# Designing a minibinder against a DUF2267 domain-containing protein

The target is a DUF2267 domain-containing protein from Alphaproteobacteria, or possibly one domain of it.

Target sequence: MTVPREYKHSAEDFYAFLKDAQQAAMLQTSHQTYTMVDSVLQVFRRRLTPAQVLEFAGVLPPCLRALFVENWRPEPVLPFGPRADLTREVQSVRSQHNLSPDDAITAVANALHLNVDRTAFADVLTKMPEGSAAYWAESQP

Starting binder sequence: MRGLSLEELKRAFFRAAFEGDAERIEEVKREFERRFARGEEESLDAALFYFALFGDREPLERALERWARRRAQ

Predicted starting complex, target first:
Amino acid sequence: MTVPREYKHSAEDFYAFLKDAQQAAMLQTSHQTYTMVDSVLQVFRRRLTPAQVLEFAGVLPPCLRALFVENWRPEPVLPFGPRADLTREVQSVRSQHNLSPDDAITAVANALHLNVDRTAFADVLTKMPEGSAAYWAESQP
Amino acid sequence: MRGLSLEELKRAFFRAAFEGDAERIEEVKREFERRFARGEEESLDAALFYFALFGDREPLERALERWARRRAQ
């Protein structure tokens, strides 16, 4: 047995994802972009039951899957609420050095749709709480 | 592998992966599995790492069940 295919290309896939997210958010560095991505993922994760976390993680590429579950501990599920409140929550994660813009959630959503199987992603969202599809909605032209 | 901390076991994985040492990767995987089966590793961190790398949900699901039970007491 050799190293699974996923890991052989995983760094390249993550790099491509970060590039897409960086462009979408118009951020200056990959570090700023990484922090934004982590924050957007964390805020979404707070709305999921443990079973839903595992289902959603399953459609992510390995590096994003690892980031999505890193240091995760199950906590009481939060409601989605208005997008403006979700955005403020994203911007408040590790408030020091968090440069997530007002459109951070949409920027990360755009990057995800470019970097996951779109059919699998749409399917997994049907298993997530109400509001999940709206959270990950792509920007409109 | 049996005497390694979780962090040392993680480093062993990454070293083996960079070197392309498939046998050593399998040894790391088996050590996680041995610890889970014998109850010697019950932390969510270990189960999360194993899931993220190897894609196997079962140890993590069991760890989550134990977590939920302890909080319900």
């Amino acid at each position: 047995m050799t190293v699974p295919r996923e890991y052989k290309h995983s760094a390249e896939d993550f790099y491509a994802f970060l590039k897409d997210a960086q462009q979408a958010a118009m951020l200056q560095t990959s570090h700023q972009t990484y922090t934004m991505v982590d924050s957007v993922l964390q805020v979404f994760r707070r709305r999921l039951t443990p079973a839903q976390v595992l289902e959603f993680a399953g459609v992510l590429p390995p590096c994003l899957r690892a980031l999505f579950v890193e240091n995760w501990r199950p906590e009481p599920v939060l409601p989605f609420g208005p997008r403006a409140d979700l955005t403020r929550e994203v911007q408040s994660v590790r408030s020091q050095h968090n440069l997530s813009p007002d459109d951070a959630i949409t920027a990360v959503a755009n990057a995800l749709h470019l970097n996951v199987d779109r059919t699998a992603f749409a399917d997994v969202l049907t298993k997530m709480p109400e509001g999940s599809a709206a959270y990950w909605a792509e920007s409109q032209p | 592998m049996r005497g390694l901390s979780l962090e040392e076991l993680k480093r062993a994985f990454f070293r083996a992966a960079f070197e392309g040492d498939a046998e050593r990767i399998e040894e790391v995987k088996r050590e996680f599995e041995r610890r889970f089966a014998r109850g010697e590793e019950e932390s969510l961190d270990a189960a999360l790492f194993y899931f993220a790398l190897f894609g196997d949900r079962e140890p993590l699901e069991r760890a989550l069940e134990r977590w939920a039970r302890r909080r319900a007491q």

Every structure here, and every gain, loss or tie, is a computational estimate rather than a measurement.

## Trial 1: alanine 52 to phenylalanine

The binder's Ala52, in helix 3, rests against target Ala66 and hydrogen-bonds through its backbone to target Arg65. Phenylalanine comes out behind in the prediction. The variant has no reliable placement, probably because a backbone this close to the target leaves little room for a ring.

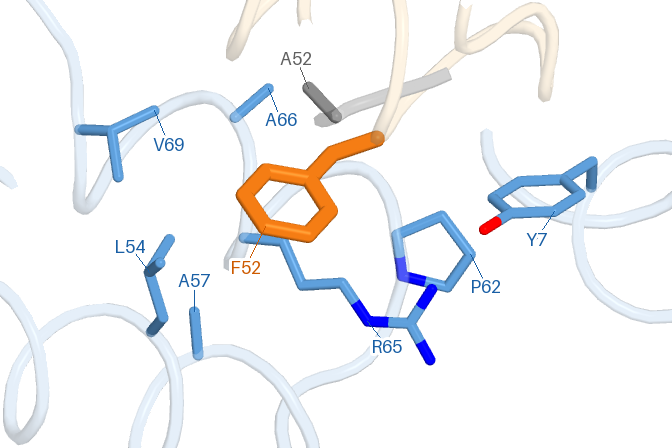
Alanine 52 to phenylalanine near target Arg65 and Ala66, with the old side chain gray, the new one orange and target residues blue. These views use one predicted model apiece and draw its polar contacts as dashes; only those that persist from model to model count as bonds in the text.

## Trial 2: tryptophan 67 to glutamine

In binder helix 4, Trp67 lies against Arg73 and Pro74 of a target loop. The swap is a predicted loss, and the docking becomes uncertain. Proline and arginine both pack well on aromatic faces, a surface that glutamine presumably cannot replace.

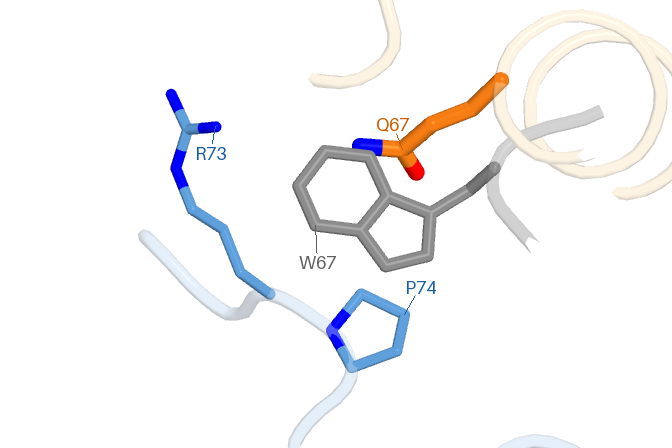
Tryptophan 67 to glutamine, beside target Arg73 and Pro74.

## Trial 3: alanine 22 to glycine

Ala22, in binder helix 2, touches the target's N-terminal Met1 and Thr2. Glycine ranks about the same, so the running best stays. It makes no lasting contact, which suggests that the alanine methyl contributes little in this pose.

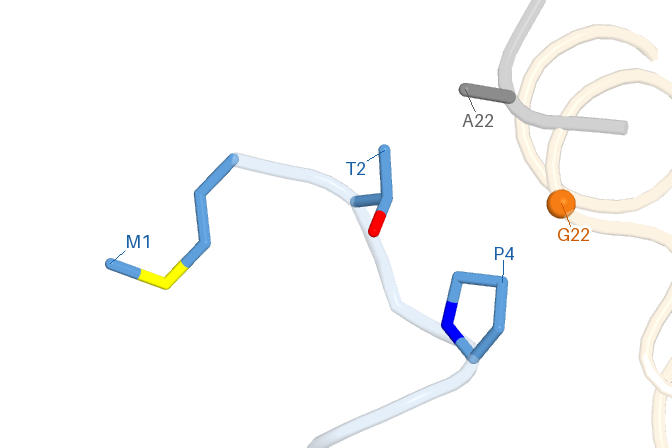
Alanine 22 to glycine, with target Met1, Thr2 and Pro4.

## Trial 4: isoleucine 25 to valine

Further along helix 2, the binder's Ile25 meets target Val3. The prediction is essentially a tie, and the swap is not kept. Valine still reaches Val3, so the shorter branched side chain apparently suffices.

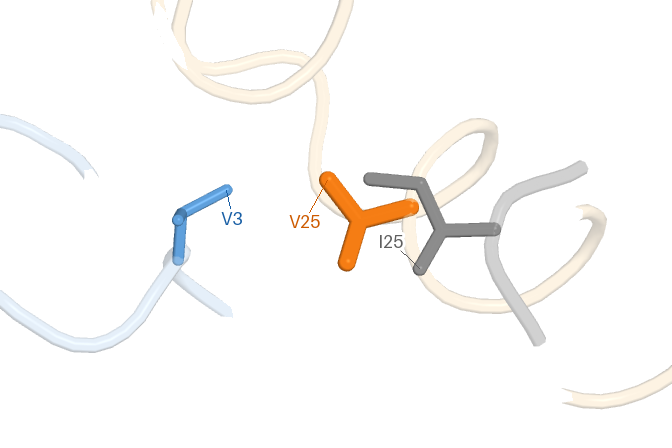
Isoleucine 25 to valine, next to target Val3.

## Trial 5: tryptophan 67 to tyrosine

This swap puts a smaller ring where the binder's Trp67 covers target Arg73 and Pro74. The two designs are level by the score, and tryptophan stays. Tyrosine keeps both contacts. Given the glutamine result, an aromatic face seems to matter more than the particular ring.

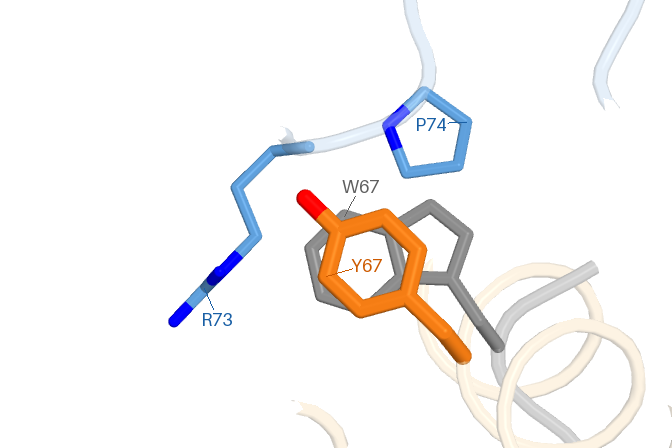
Tryptophan 67 to tyrosine, alongside target Arg73 and Pro74.

## Trial 6: aspartate 45 to valine

Asp45, in binder helix 3, forms a salt bridge with target Arg73. Valine is computed to be unfavorable, and no dependable pose emerges. A nonpolar side chain cannot pair with arginine's charge, so the missing bridge is the likely cause.

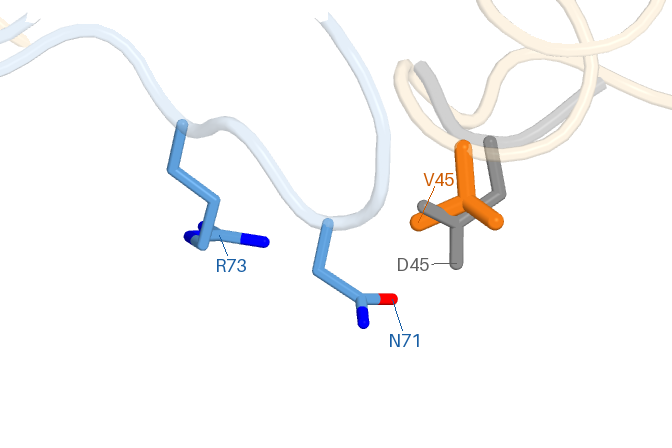
Aspartate 45 to valine, near target Asn71 and Arg73.

## Trial 7: arginine 57 to valine

From helix 4, the binder's Arg57 leans on target Leu54 and makes a salt bridge with target Glu55. The variant ranks worse and cannot be positioned with confidence. Valine lacks both arginine's reach and its charge, and either could account for the loss.

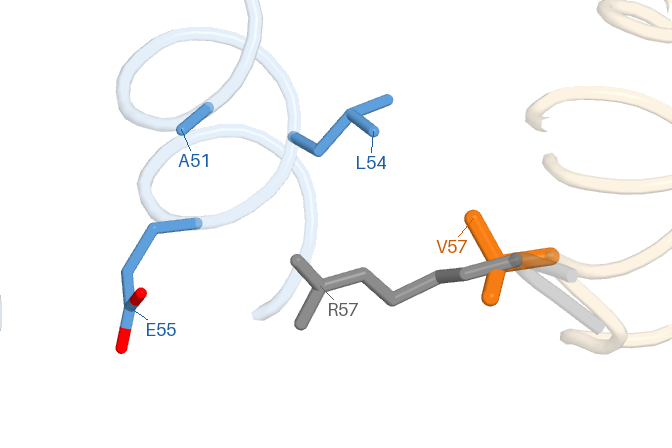
Arginine 57 to valine, with target Ala51, Leu54 and Glu55.

## Trial 8: glutamate 26 to tyrosine

Glu26 sits in binder helix 2 without any consistent target contact. Tyrosine brings a large predicted gain and becomes part of the running best.

The new ring packs against target Met1, Pro4 and Tyr7, and the binder shifts. In its helix 1, Phe13 now meets target Cys63 and Ala66, and Phe14 also reaches Ala66. Binder Ile25 leaves target Val3, and binder Leu53 gives up its backbone hydrogen bond to target Tyr7. My reading is that the ring suits this largely nonpolar patch better than a carboxylate does, and favors a pose that engages helix 1 more fully.

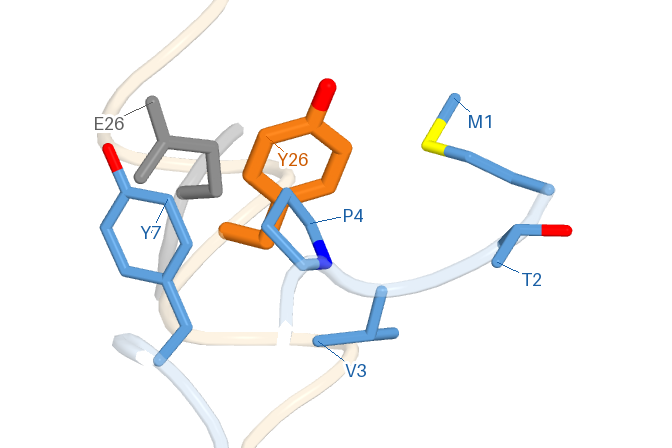
Glutamate 26 to tyrosine, with the old binder laid onto the new pose near target Met1, Pro4 and Tyr7.

## Trial 9: alanine 22 to glutamine

In the running best, which now carries Tyr26, binder Ala22 sits against target Lys8. Glutamine is far inferior by the score. It only grazes target Pro4 and Lys8, the pose moves, and binder Phe13 and Phe14 lose the contacts they have just gained. The longer side chain probably does not fit where the methyl does.

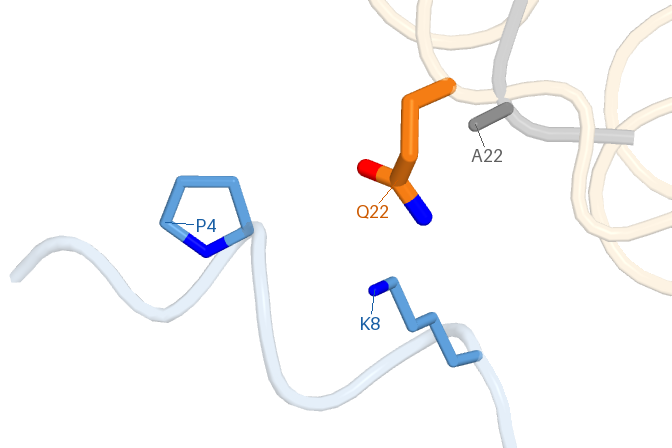
Alanine 22 to glutamine, with the binders superimposed beside target Pro4 and Lys8.

## Trial 10: alanine 22 to leucine

Here a nonpolar side chain replaces the binder's Ala22 opposite target Lys8. The result is a large predicted loss, with no trustworthy pose. Since leucine and glutamine both do badly, size looks like a better explanation than polarity.

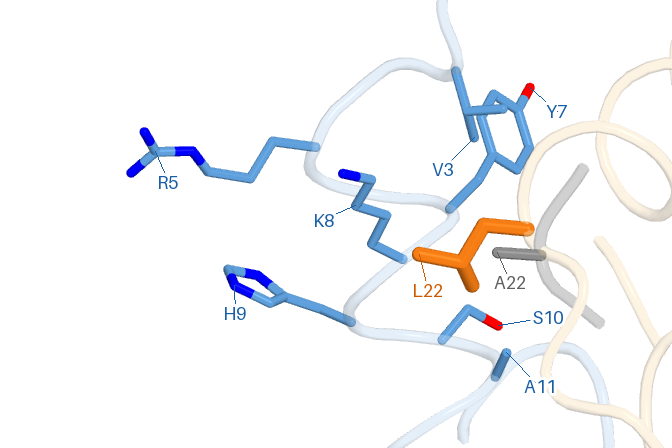
Alanine 22 to leucine, laid onto the earlier design's pose near target Tyr7, Lys8 and Ala11.

## Trial 11: tryptophan 67 to arginine

The binder's Trp67 still rests on target Arg73 and Pro74. Arginine comes out far behind in the prediction, and the docking is unresolved. Like glutamine it lacks an aromatic ring, and its positive charge may also repel Arg73.

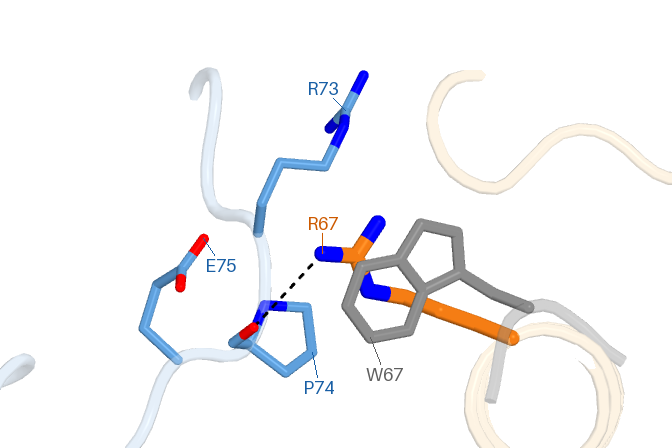
Tryptophan 67 to arginine, with target Arg73, Pro74 and Glu75.

## Trial 12: tyrosine 26 to leucine

Binder Tyr26 spans target Met1, Pro4 and Tyr7. With leucine the design ranks far worse. Of those partners only Met1 remains, and the binder shifts: its Ile25 returns to target Val3, while its Phe13 and Phe14 lose their recently gained packing. Hydrophobicity alone seems insufficient, and the ring's reach and flat face are probably what hold the pose.

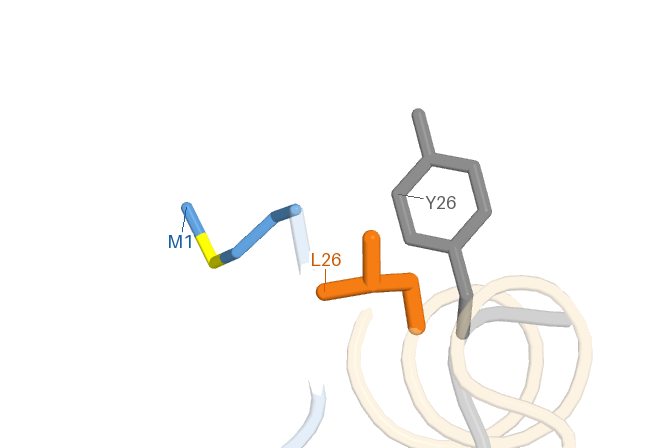
Tyrosine 26 to leucine, with the binders overlaid near target Met1.

## Trial 13: lysine 29 to glutamine

About a turn beyond Tyr26, the binder's Lys29 packs along target Tyr7 and hydrogen-bonds to it. The swap is computed to be strongly unfavorable. Glutamine finds no stable partner, and the pose slips. Binder Leu53 regains its backbone bond to Tyr7, but the Phe13 and Phe14 contacts from trial 8 disappear. Lysine's long chain and terminal amine likely help Tyr26 secure this patch.

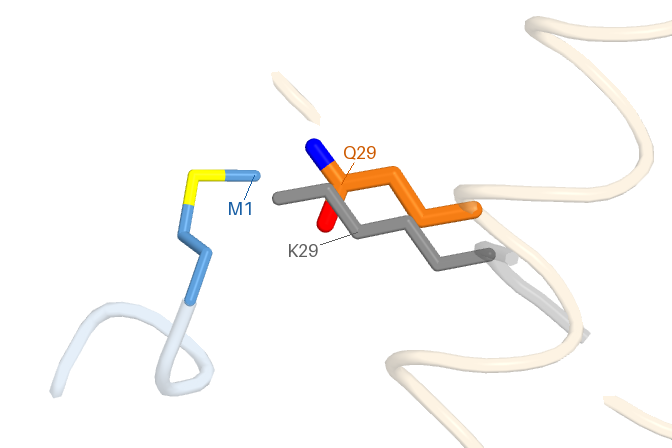
Lysine 29 to glutamine, with the binders superimposed and target Met1 drawn.

## Trial 14: phenylalanine 14 to methionine

In helix 1, the binder's Phe14 contacts target Ala66, Leu67 and Glu70. Methionine is far inferior by the score and holds no persistent contact. As the pose changes, binder Phe13 leaves target Cys63 and Ala66, and binder Ala17 leaves the target's own Phe14, although the bond from binder Leu53 to target Tyr7 returns. A broad, rigid ring may be needed to seat this helix.

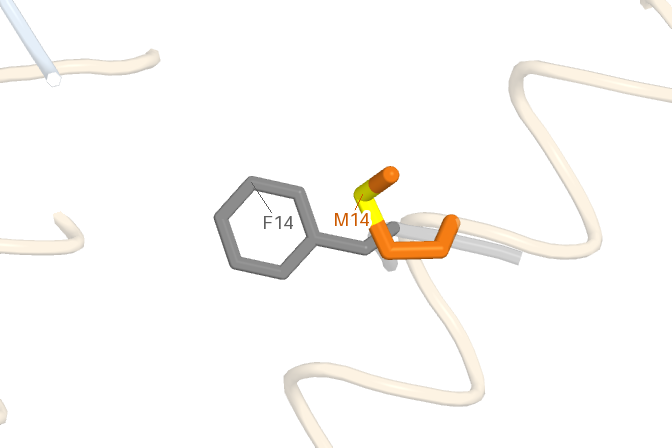
Phenylalanine 14 to methionine, with the binders overlaid and no target residue close enough to draw.

## Trial 15: alanine 22 to phenylalanine

This swap places a ring where binder Ala22 touches target Lys8. The prediction shows a large loss, and no convincing pose is found. Glutamine, leucine and phenylalanine differ in chemistry but are all bigger than alanine, which points to crowding.

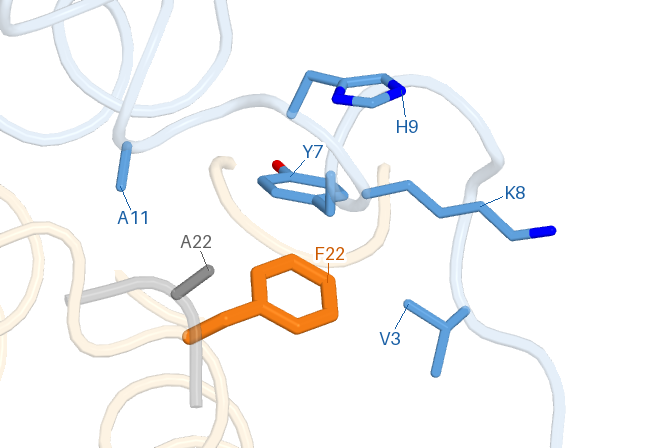
Alanine 22 to phenylalanine, near target Tyr7, Lys8 and Ala11.

## Trial 16: phenylalanine 18 to methionine

Phe18, in binder helix 1, nestles among target Leu18, Ser30, His31 and Tyr34. Methionine comes out ahead in the prediction and joins the running best. It keeps the same partners, and binder Phe14 gains a contact with target Tyr34. The contacts do not fully explain the gain, but a flexible chain may fit this site more easily and let the neighboring ring settle closer.

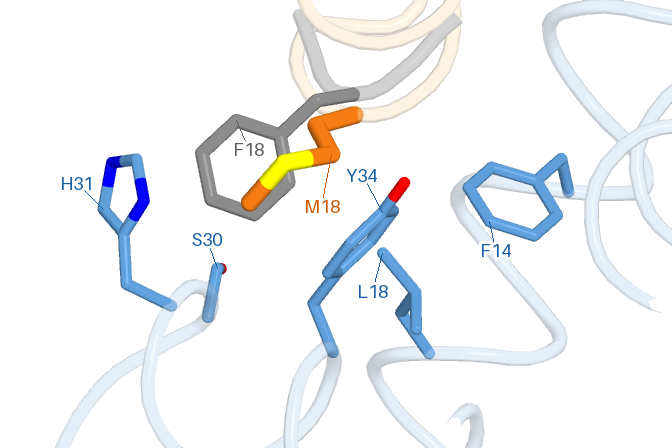
Phenylalanine 18 to methionine, among target Phe14, Leu18, Ser30, His31 and Tyr34.

## The overall best design

The best design carries two swaps, glutamate 26 to tyrosine and phenylalanine 18 to methionine. It ranks far better than the start, and its interface is predicted with confidence.

Final binder sequence: MRGLSLEELKRAFFRAAMEGDAERIYEVKREFERRFARGEEESLDAALFYFALFGDREPLERALERWARRRAQ

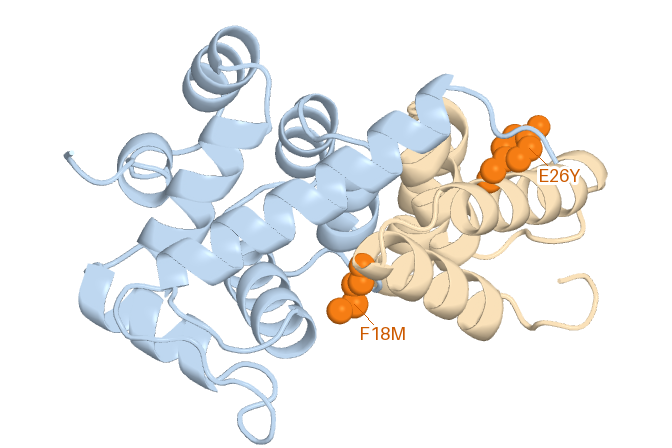
The whole final complex, with the target pale blue, the binder pale orange and the side chains that differ from the start as orange spheres.

## What this target wants from a binder

On binder helix 2, the predictions favor tyrosine at 26 against the target's Met1, Val3, Pro4 and Tyr7, supported by lysine at 29. Position 22 should stay small. Glycine there and valine at 25 are tolerated, though both are tested only in the starting pose.

On helix 1, they favor phenylalanine at 14, against target Tyr34, Ala66, Leu67 and Glu70, but methionine at 18. The same swap goes opposite ways about a turn apart, so each site needs its own judgment. Binder Phe13's packing on target Cys63 and Ala66 accompanies the better pose, but that residue is never varied.

On helices 3 and 4, they favor a small residue at 52, an aromatic ring at 67, and complementary charges: aspartate at 45 for target Arg73 and arginine at 57 for target Glu55. Binder Leu44, Leu48, Phe51, Leu60, Glu61 and Leu64 add further packing, all untested.

The changes to avoid, by these predictions, are adding bulk at 22 or 52, giving up the ring at 14, 26 or 67, and removing the charged side chain at 29, 45 or 57.